A tryptophan sits in a loop near the C-terminus of our target, a SnoaL-like domain-containing protein from Nocardia. Its large ring belongs to a site that also takes in a charged stretch of helix, several other loop residues and an arginine on a strand. The binder is a 113-residue nanobody, numbered sequentially along its chain rather than by an antibody scheme. All structures and changes in binding described here are computational predictions, and none has been checked by measurement.

Target sequence: MPVAAADTSPMTTSTLPQQTTDSPVDQAFLAALTRRDFPAMTACLSPDVRLRGLIPPGPFDATGAEPVIDRFRGWFGGPDTFAVVDSGREHRGGKLALHWLVRMVPAHDPGAARIAEQRVFLTVDHDRITSIDLLCSGWQPAV

Starting nanobody: QVQLVESGGGLVQPGRSLRLSCAASGYTFDGFYAAWYRQAPGKQRELVASIDYEGFTDYADSVKGRFTISRDNGKNTVYLQMNSLKPEDTAVYYCNVNGKRYWGQGTQVTVSS

The two are predicted to dock like this:
Amino acid sequence: MPVAAADTSPMTTSTLPQQTTDSPVDQAFLAALTRRDFPAMTACLSPDVRLRGLIPPGPFDATGAEPVIDRFRGWFGGPDTFAVVDSGREHRGGKLALHWLVRMVPAHDPGAARIAEQRVFLTVDHDRITSIDLLCSGWQPAV
Amino acid sequence: QVQLVESGGGLVQPGRSLRLSCAASGYTFDGFYAAWYRQAPGKQRELVASIDYEGFTDYADSVKGRFTISRDNGKNTVYLQMNSLKPEDTAVYYCNVNGKRYWGQGTQVTVSS
């Protein structure tokens, strides 16, 4: 594992290179989301992946890689400026977890920026995500 | 398969109103981003109005106060209410959902005396 950028004592000296040629699939999914690379996000999912979401309009589910990614494209793929301004990965209770804080700036109103946090719990099999349980904070004004 | 059908366009005099509709089949609008774009002859397509999954709206300056985007999840339909129409609003109007993935065929709005 390369040590993450922006550490004042970077991983300049580990003589053990990270020899894995593939990123863990949860890390690849987060990286793809950060770029809004929906094809790369799709590639992280099993063909029969399940998404169960709870978001402010209400709960929903989706099954299949394309229907699941359609939710993310619907939330983040519009004309608004998009950035992931904070994120993380962790292991909780035997499950993989990701979180990200998204900032969206409307195309015609820079003063109306919004932030939202999403948290997901993943299951993975054979290097593909097979289930996603997602919680969303809803939009808050960005001051 | 997903289909979007716009309707409600036409020829109207300046100052009149029109209501555009975008009905979807094979796709649920609930909680999704939706937008109206327009394209006048010889110009690039421009974003007119958008509504996000929580109902927050954004409008181009040229239409603020005159146009209102809304959606009806029970009817799976997105609307654009266009009041106080001006000749400058003449364009083909396109409905878009899901981050530019799904588009309607467009509906013509012509504002002319």
């Amino acid at each position: 594992m390369p040590v993450a950028a922006a550490d004042t004592s970077p991983m300049t000296t580990s003589t053990l290179p990270q020899q894995t040629t593939d990123s863990p699939v949860d890390q690849a999914f987060l990286a793809a989301l950060t770029r809004r690379d929906f094809p790369a996000m799709t590639a992280c999912l099993s063909p029969d992946v399940r998404l169960r979401g709870l978001i402010p309009p209400g709960p929903f589910d989706a099954t299949g890689a394309e229907p699941v990614i359609d939710r993310f494209r619907g939330w983040f793929g519009g004309p608004d400026t998009f950035a992931v301004v904070d994120s993380g990965r962790e292991h909780r209770g035997g499950k993989l977890a990701l979180h990200w804080l998204v900032r969206m700036v409307p195309a015609h109103d820079p003063g109306a920026a919004r932030i939202a946090e999403q948290r997901v719990f993943l299951t993975v099999d054979h290097d593909r995500i097979t289930s996603i349980d997602l919680l969303c904070s809803g939009w808050q004004p960005a001051v | 398969q997903v289909q979007l059908v716009e309707s409600g366009g036409g020829l109207v005099q300046p100052g009149r109103s029109l209501r555009l509709s975008c009905a979807a089949s094979g796709y649920t609008f609930d909680g999704f981003y939706a937008a109206w774009y327009r394209q006048a002859p010889g110009k690039q397509r421009e974003l007119v109005a958008s509504i996000d999954y929580e109902g927050f709206t954004d409008y181009a300056d040229s239409v603020k106060g005159r146009f209102t985007i809304s959606r009806d999840n029970g009817k799976n339909t997105v609307y654009l209410q266009m009041n106080s129409l001006k000749p400058e609003d003449t364009a083909v109007y396109y409905c878009n959902v899901n981050g530019k993935r799904y588009w309607g065929q467009g509906t013509q709005v012509t504002v002319s005396s």

Each candidate carries one or two mutations in the nanobody and is compared with the parent, the best design up to that point. The first parent is the starting nanobody, which the model cannot place on the target with confidence.

The first candidate combines N98G and Y102F in CDR3, and the calculation is about indifferent to it. The binder's G98 only grazes R73 and G74 of the target helix, and its F102 just reaches the target's D70. Removing an amide side chain and a hydroxyl builds no substantial contact at either position. The parent stays.

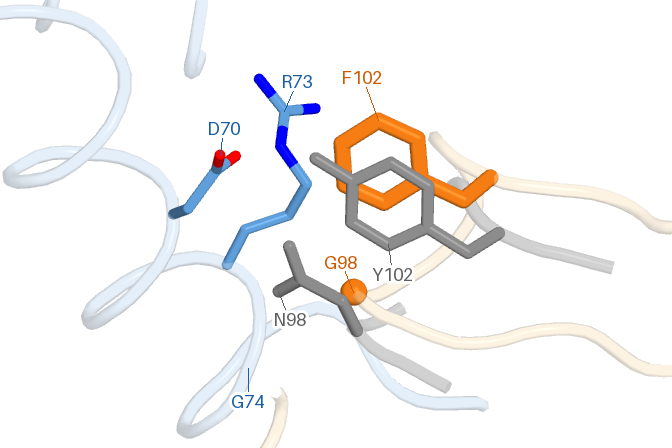
N98G and Y102F near target D70, R73 and G74, with old side chains in gray, new ones in orange and target residues in blue. Throughout, dashed lines are the polar contacts of just the one model drawn; the text goes by what most predictions agree on, which may be fewer bonds.

Next comes E54Y in CDR2, which is disfavored by the calculation. An acid gives way to a bulky aromatic ring, but the nanobody has no reliable placement before or after, so there are no contacts to explain the decline. E54 is kept.

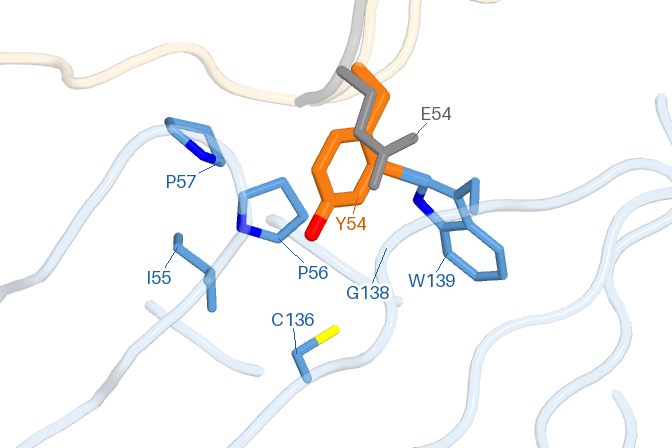
E54Y, with target I55, P56, P57, C136, G138 and W139.

The calculation favors F56R, also in CDR2. The model now settles on a pose, with the new arginine close to R114 on a target strand. Two positive charges would ordinarily repel, so this is a surprising neighbor. Arginine's flat guanidinium groups can stack on one another, however, which may make the pairing tolerable, though the proximity alone does not account for the gain. This candidate becomes the parent.

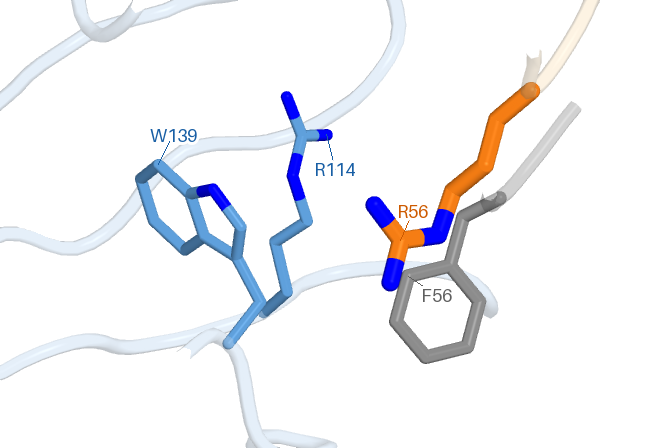
F56R beside target R114 and W139.

Y33S shrinks a CDR1 side chain and is favored too. The tyrosine rested against the target's loop residues G78 and P79, whereas the serine only brushes R73, G74 and G78. Elsewhere, the binder's Y27 gains a hydrogen bond to target D70 and its Y53 settles against G74, while its A60 loses a backbone hydrogen bond to target H108. The large ring may have been holding the nanobody away from the helix. A residue that makes contacts can still obstruct better ones. S33 is carried forward.

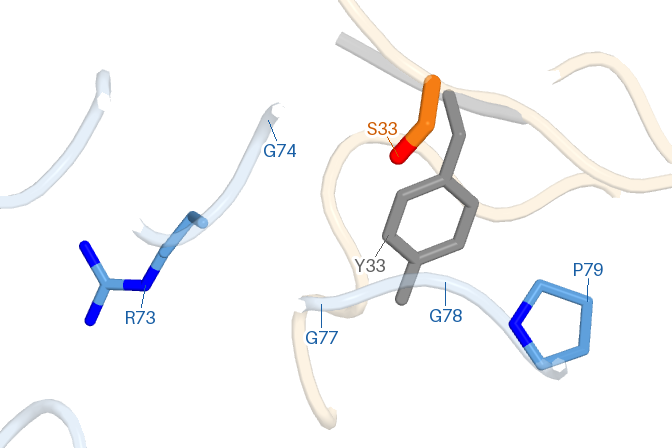
Y33S, with target R73, G74, G77, G78 and P79.

Y27K and S33A arrive together in CDR1, and the calculation prefers the pair to the parent. The binder's Y27 lay against target D70 and hydrogen-bonded to it; K27 forms a salt bridge instead, a natural match for an exposed carboxylate. A33 remains small and only skims target G78. The binder's F32 now lies across D70, R73 and G74 of the helix. In exchange, binder D30 and Y53 lose their polar contacts with target R71, and binder E54 no longer presses on W139. We cannot divide the credit between the mutations, and both enter the new parent.

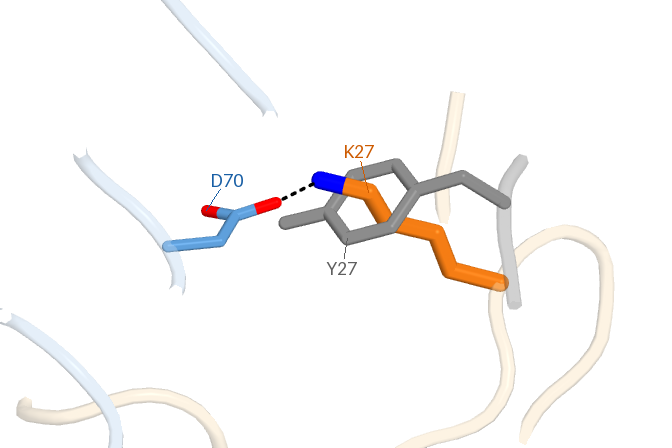
Y27K next to target D70.

With E54A, the calculation turns strongly against the candidate. The binder's glutamate made only glancing contact with target W139, and the alanine has no persistent partner. The damage appears farther away: binder F32 loses its packing on R73 and G74, and binder R101 loses its salt bridge to D70. Since tyrosine also fared worse here, the glutamate may help set the loop's shape or the charge balance, but its own contacts do not explain the effect. The parent is unchanged.

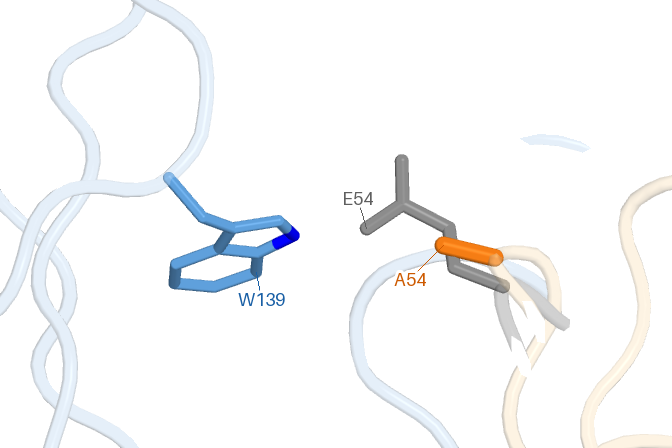
E54A near target W139.

The next candidate pairs F32R in CDR1 with R56E in CDR2 and is heavily disfavored. In the parent, F32 covers the target's D70, R73 and G74, while R56 lies against its R114 and W139. With both replaced, no dependable pose remains. A glutamate facing R114 looks attractive on paper, but it gives up arginine's broad packing surface, and an arginine at 32 would bring positive charge toward target R73. Either could be responsible, and neither is kept.

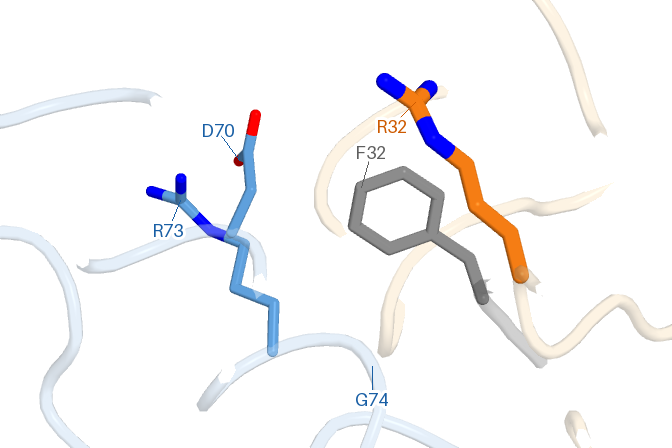
F32R, with the variant laid onto the parent's pose beside target D70, R73 and G74.

Y53V in CDR2 with K100R in CDR3 is disfavored by the calculation. The binder's Y53 does two jobs, packing against target G74 and W75 and hydrogen-bonding to W139. Valine is short and has no polar group, and it retains only a faint touch on G74. Meanwhile, binder position 100 goes from having no lasting contact to placing an arginine near the target's positively charged R36. Lost packing and added repulsion are both plausible costs, and the parent stands.

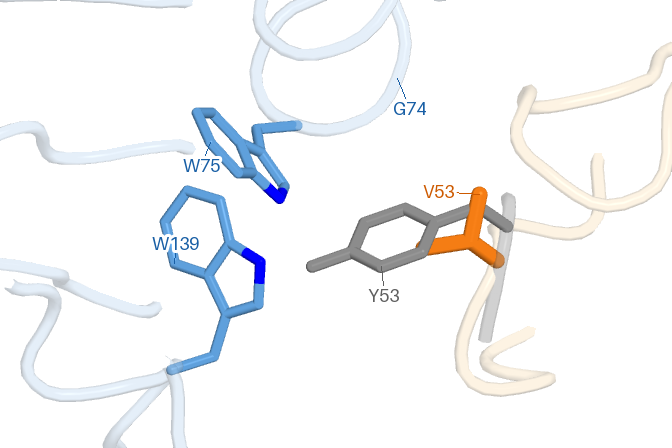
Y53V, with target G74, W75 and W139.

Combining F32L in CDR1 with S50D in CDR2 gives a large predicted setback. The model can no longer position the nanobody reliably. Leucine keeps the hydrophobic character of F32 but lacks the flat face it presents to the target helix. The binder's S50 sits against target P79, whose nonpolar ring offers nothing to compensate an aspartate's charge. The two effects cannot be separated, and both mutations are dropped.

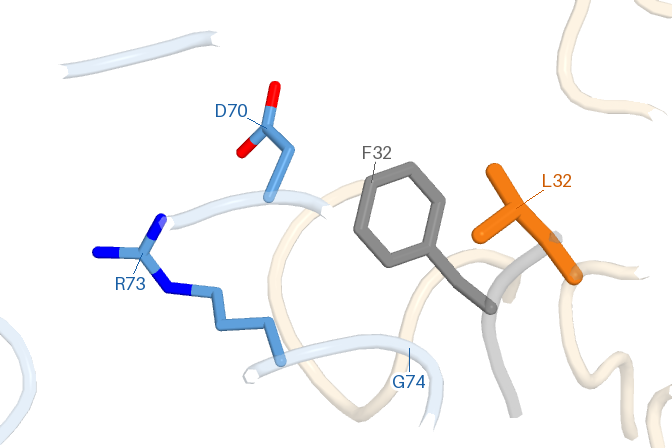
F32L beside target D70, R73 and G74.

A35K at the end of CDR1, together with Y53S, is also strongly disfavored. The binder's A35 lightly touches target P79, and a long, charged lysine may be hard to accommodate there. Serine keeps a hydroxyl at 53, but probably cannot span the distance tyrosine does to reach target G74, W75 and W139. This candidate has no trustworthy pose in which to check either idea, and it is set aside.

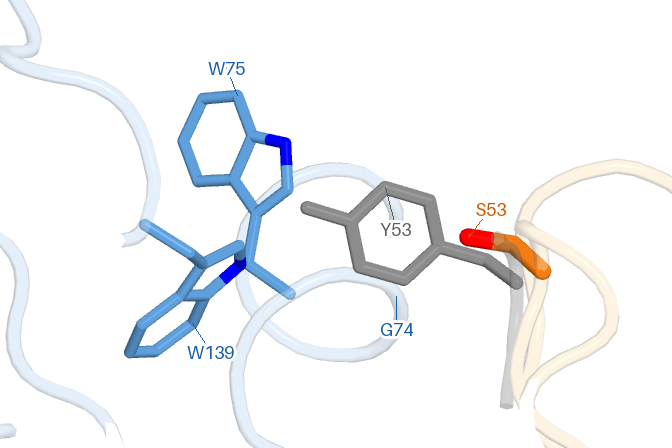
Y53S, with the variant laid onto the parent's pose near target G74, W75 and W139.

The calculation ranks F32K with Y53F far below the parent. Again the pose becomes uncertain. Phenylalanine preserves the ring at binder position 53 but lacks the hydroxyl that presumably bonds to target W139, while lysine at 32 replaces a ring on the helix with a flexible, charged chain. Every replacement of F32 or Y53 so far has done worse, yet each came with a second mutation, so the evidence for either residue is indirect. Both rings stay.

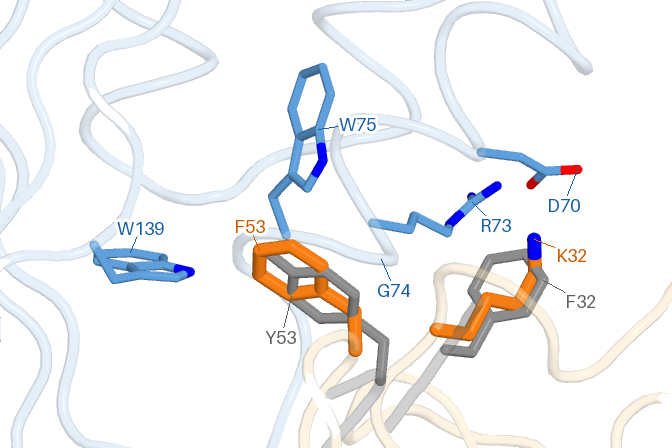
Y53F and F32K, with target D70, R73, G74, W75 and W139.

R56K keeps the positive charge and is sharply disfavored. Where the binder's arginine packed on target R114 and W139, lysine holds no consistent contact, and binder F32 also loses its packing on D70, R73 and G74. This single mutation shows that charge alone is not enough in the model. The likelier asset is the planar guanidinium, which can lie against an indole or another arginine. That reading also fits the earlier gain over phenylalanine if the site wants reach and polarity along with flatness. R56 remains.

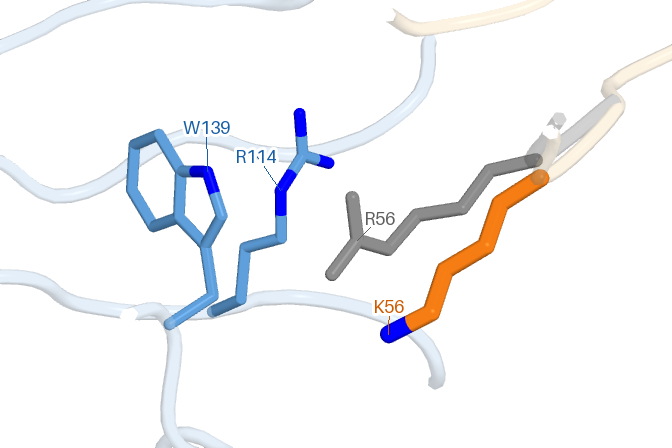
R56K beside target R114 and W139.

In CDR3, N98S is disfavored by a wide margin. The binder's asparagine packed on target R73, while the shorter serine makes only fleeting contact with R73, G74 and G77. Binder R101 also loses its salt bridges to target E66 and D70, suggesting that N98 helps hold CDR3 against the helix. Glycine here made little difference in the first candidate, but it came with another mutation, and that parent had no settled pose to lose. N98 is retained.

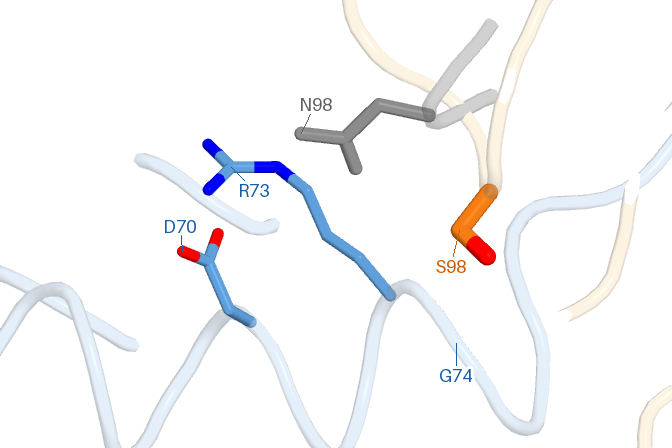
N98S, with target D70, R73 and G74.

Y59H in CDR2 and R101D in CDR3 are together favored by the calculation. The binder's R101 formed salt bridges with target E66 and D70, but also pressed against the like-charged R73. D101 gives up those bridges and pairs with R73 itself. H59 only grazes target H108, losing the backbone hydrogen bond that Y59 made, and binder F32 slips off G74. Turning a repulsion into an attraction is the most plausible source of the gain, although no candidate tests R101D alone. Both mutations pass into the new parent.

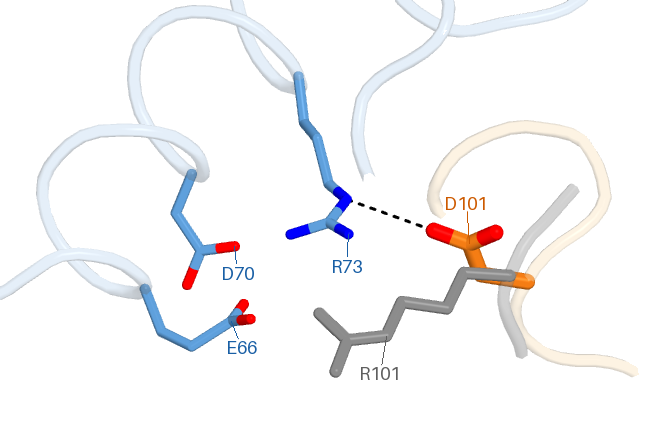
R101D, with target E66, D70 and R73.

D58L in CDR2 is strongly disfavored. The binder's aspartate is closely fitted to a target loop: it packs on P106 and H108, and hydrogen-bonds to the backbone of A107 and H108 as well as to the histidine itself. Leucine has a similar branched shape but its side chain cannot form hydrogen bonds, and the model no longer finds a convincing pose. This loop appears to need a polar partner, and D58 stays.

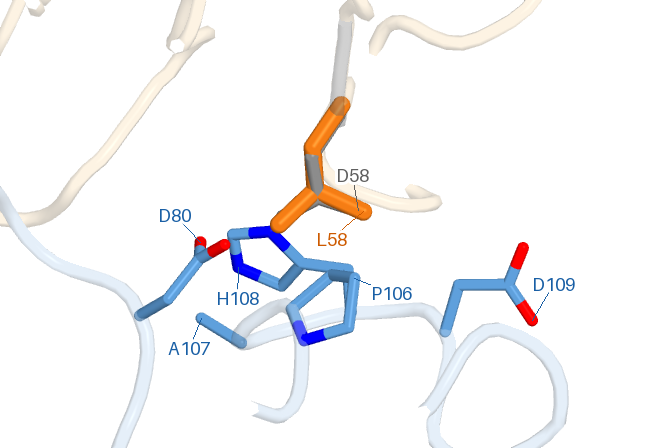
D58L, with the variant laid onto the parent's pose near target D80, P106, A107, H108 and D109.

D52N, also in CDR2, leaves the calculation essentially unmoved. The binder's aspartate forms a salt bridge with target R114, which the neutral asparagine hardly contacts. Binder R56 loses its packing on W139, while binder F32 regains G74. These shifts may offset one another, or the salt bridge may contribute less than its appearance suggests. With no improvement, the parent is kept.

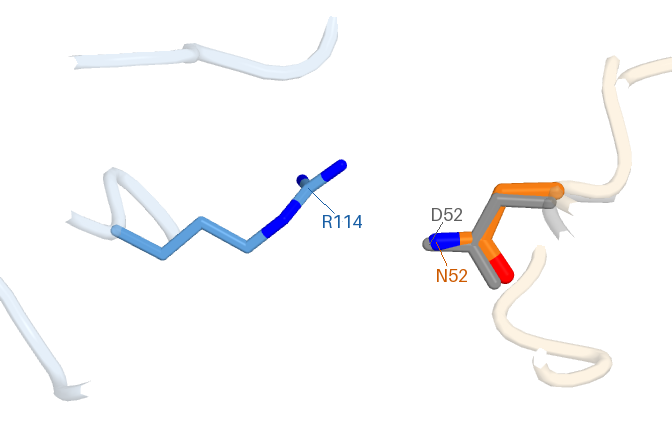
D52N next to target R114.

The best design overall is therefore the candidate that introduced Y59H and R101D. It differs from the starting nanobody by Y27K, Y33A, F56R, Y59H and R101D, is strongly favored over it by the calculation, and has a confidently predicted interface.

Final nanobody: QVQLVESGGGLVQPGRSLRLSCAASGKTFDGFAAAWYRQAPGKQRELVASIDYEGRTDHADSVKGRFTISRDNGKNTVYLQMNSLKPEDTAVYYCNVNGKDYWGQGTQVTVSS

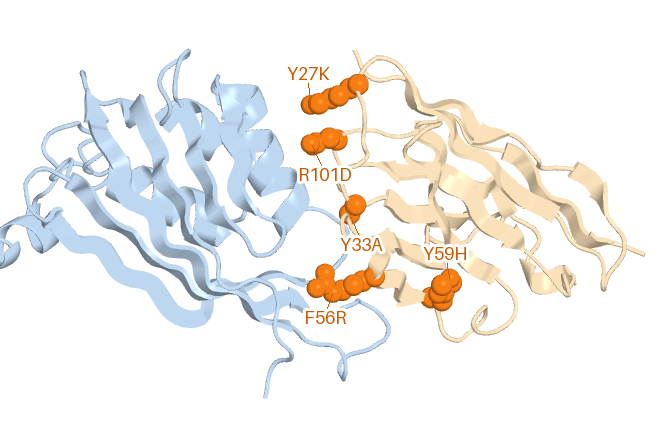
The whole final complex, with the target in pale blue, the binder in pale orange and the side chains that differ from the start as orange spheres.

The predictions favor a binder that engages three parts of this target. Along the helix, they favor complementary charges, with binder K27 facing D70 and binder D101 facing R73, though each was introduced alongside another mutation. The ring of binder F32 lies on those same two target residues, binder N98 supports the contact with R73, and a small residue at binder position 33 seems to let the surfaces approach.

Around target W139 and R114, they favor flat side chains with polar groups: binder Y53, which packs on G74 and W75 and hydrogen-bonds to W139, and specifically arginine at binder position 56. The binder's E54 is worth keeping despite its slight contact, whereas the charge on its D52 appears negotiable.

At the target's P106 to H108 loop, they favor the hydrogen-bonding carboxylate of binder D58. Framework residues help there, with binder L47 and A60 packing on H108 and K64 bonding to its backbone, while binder L47 and S50 cover target P79.

The modelled results argue against bulk at binder position 33, lysine at 56, leucine at 58, serine at 98 and alanine or tyrosine at 54. More tentatively, because the mutations came in pairs, they also discourage replacing F32 or Y53 and putting charged side chains against the target's P79.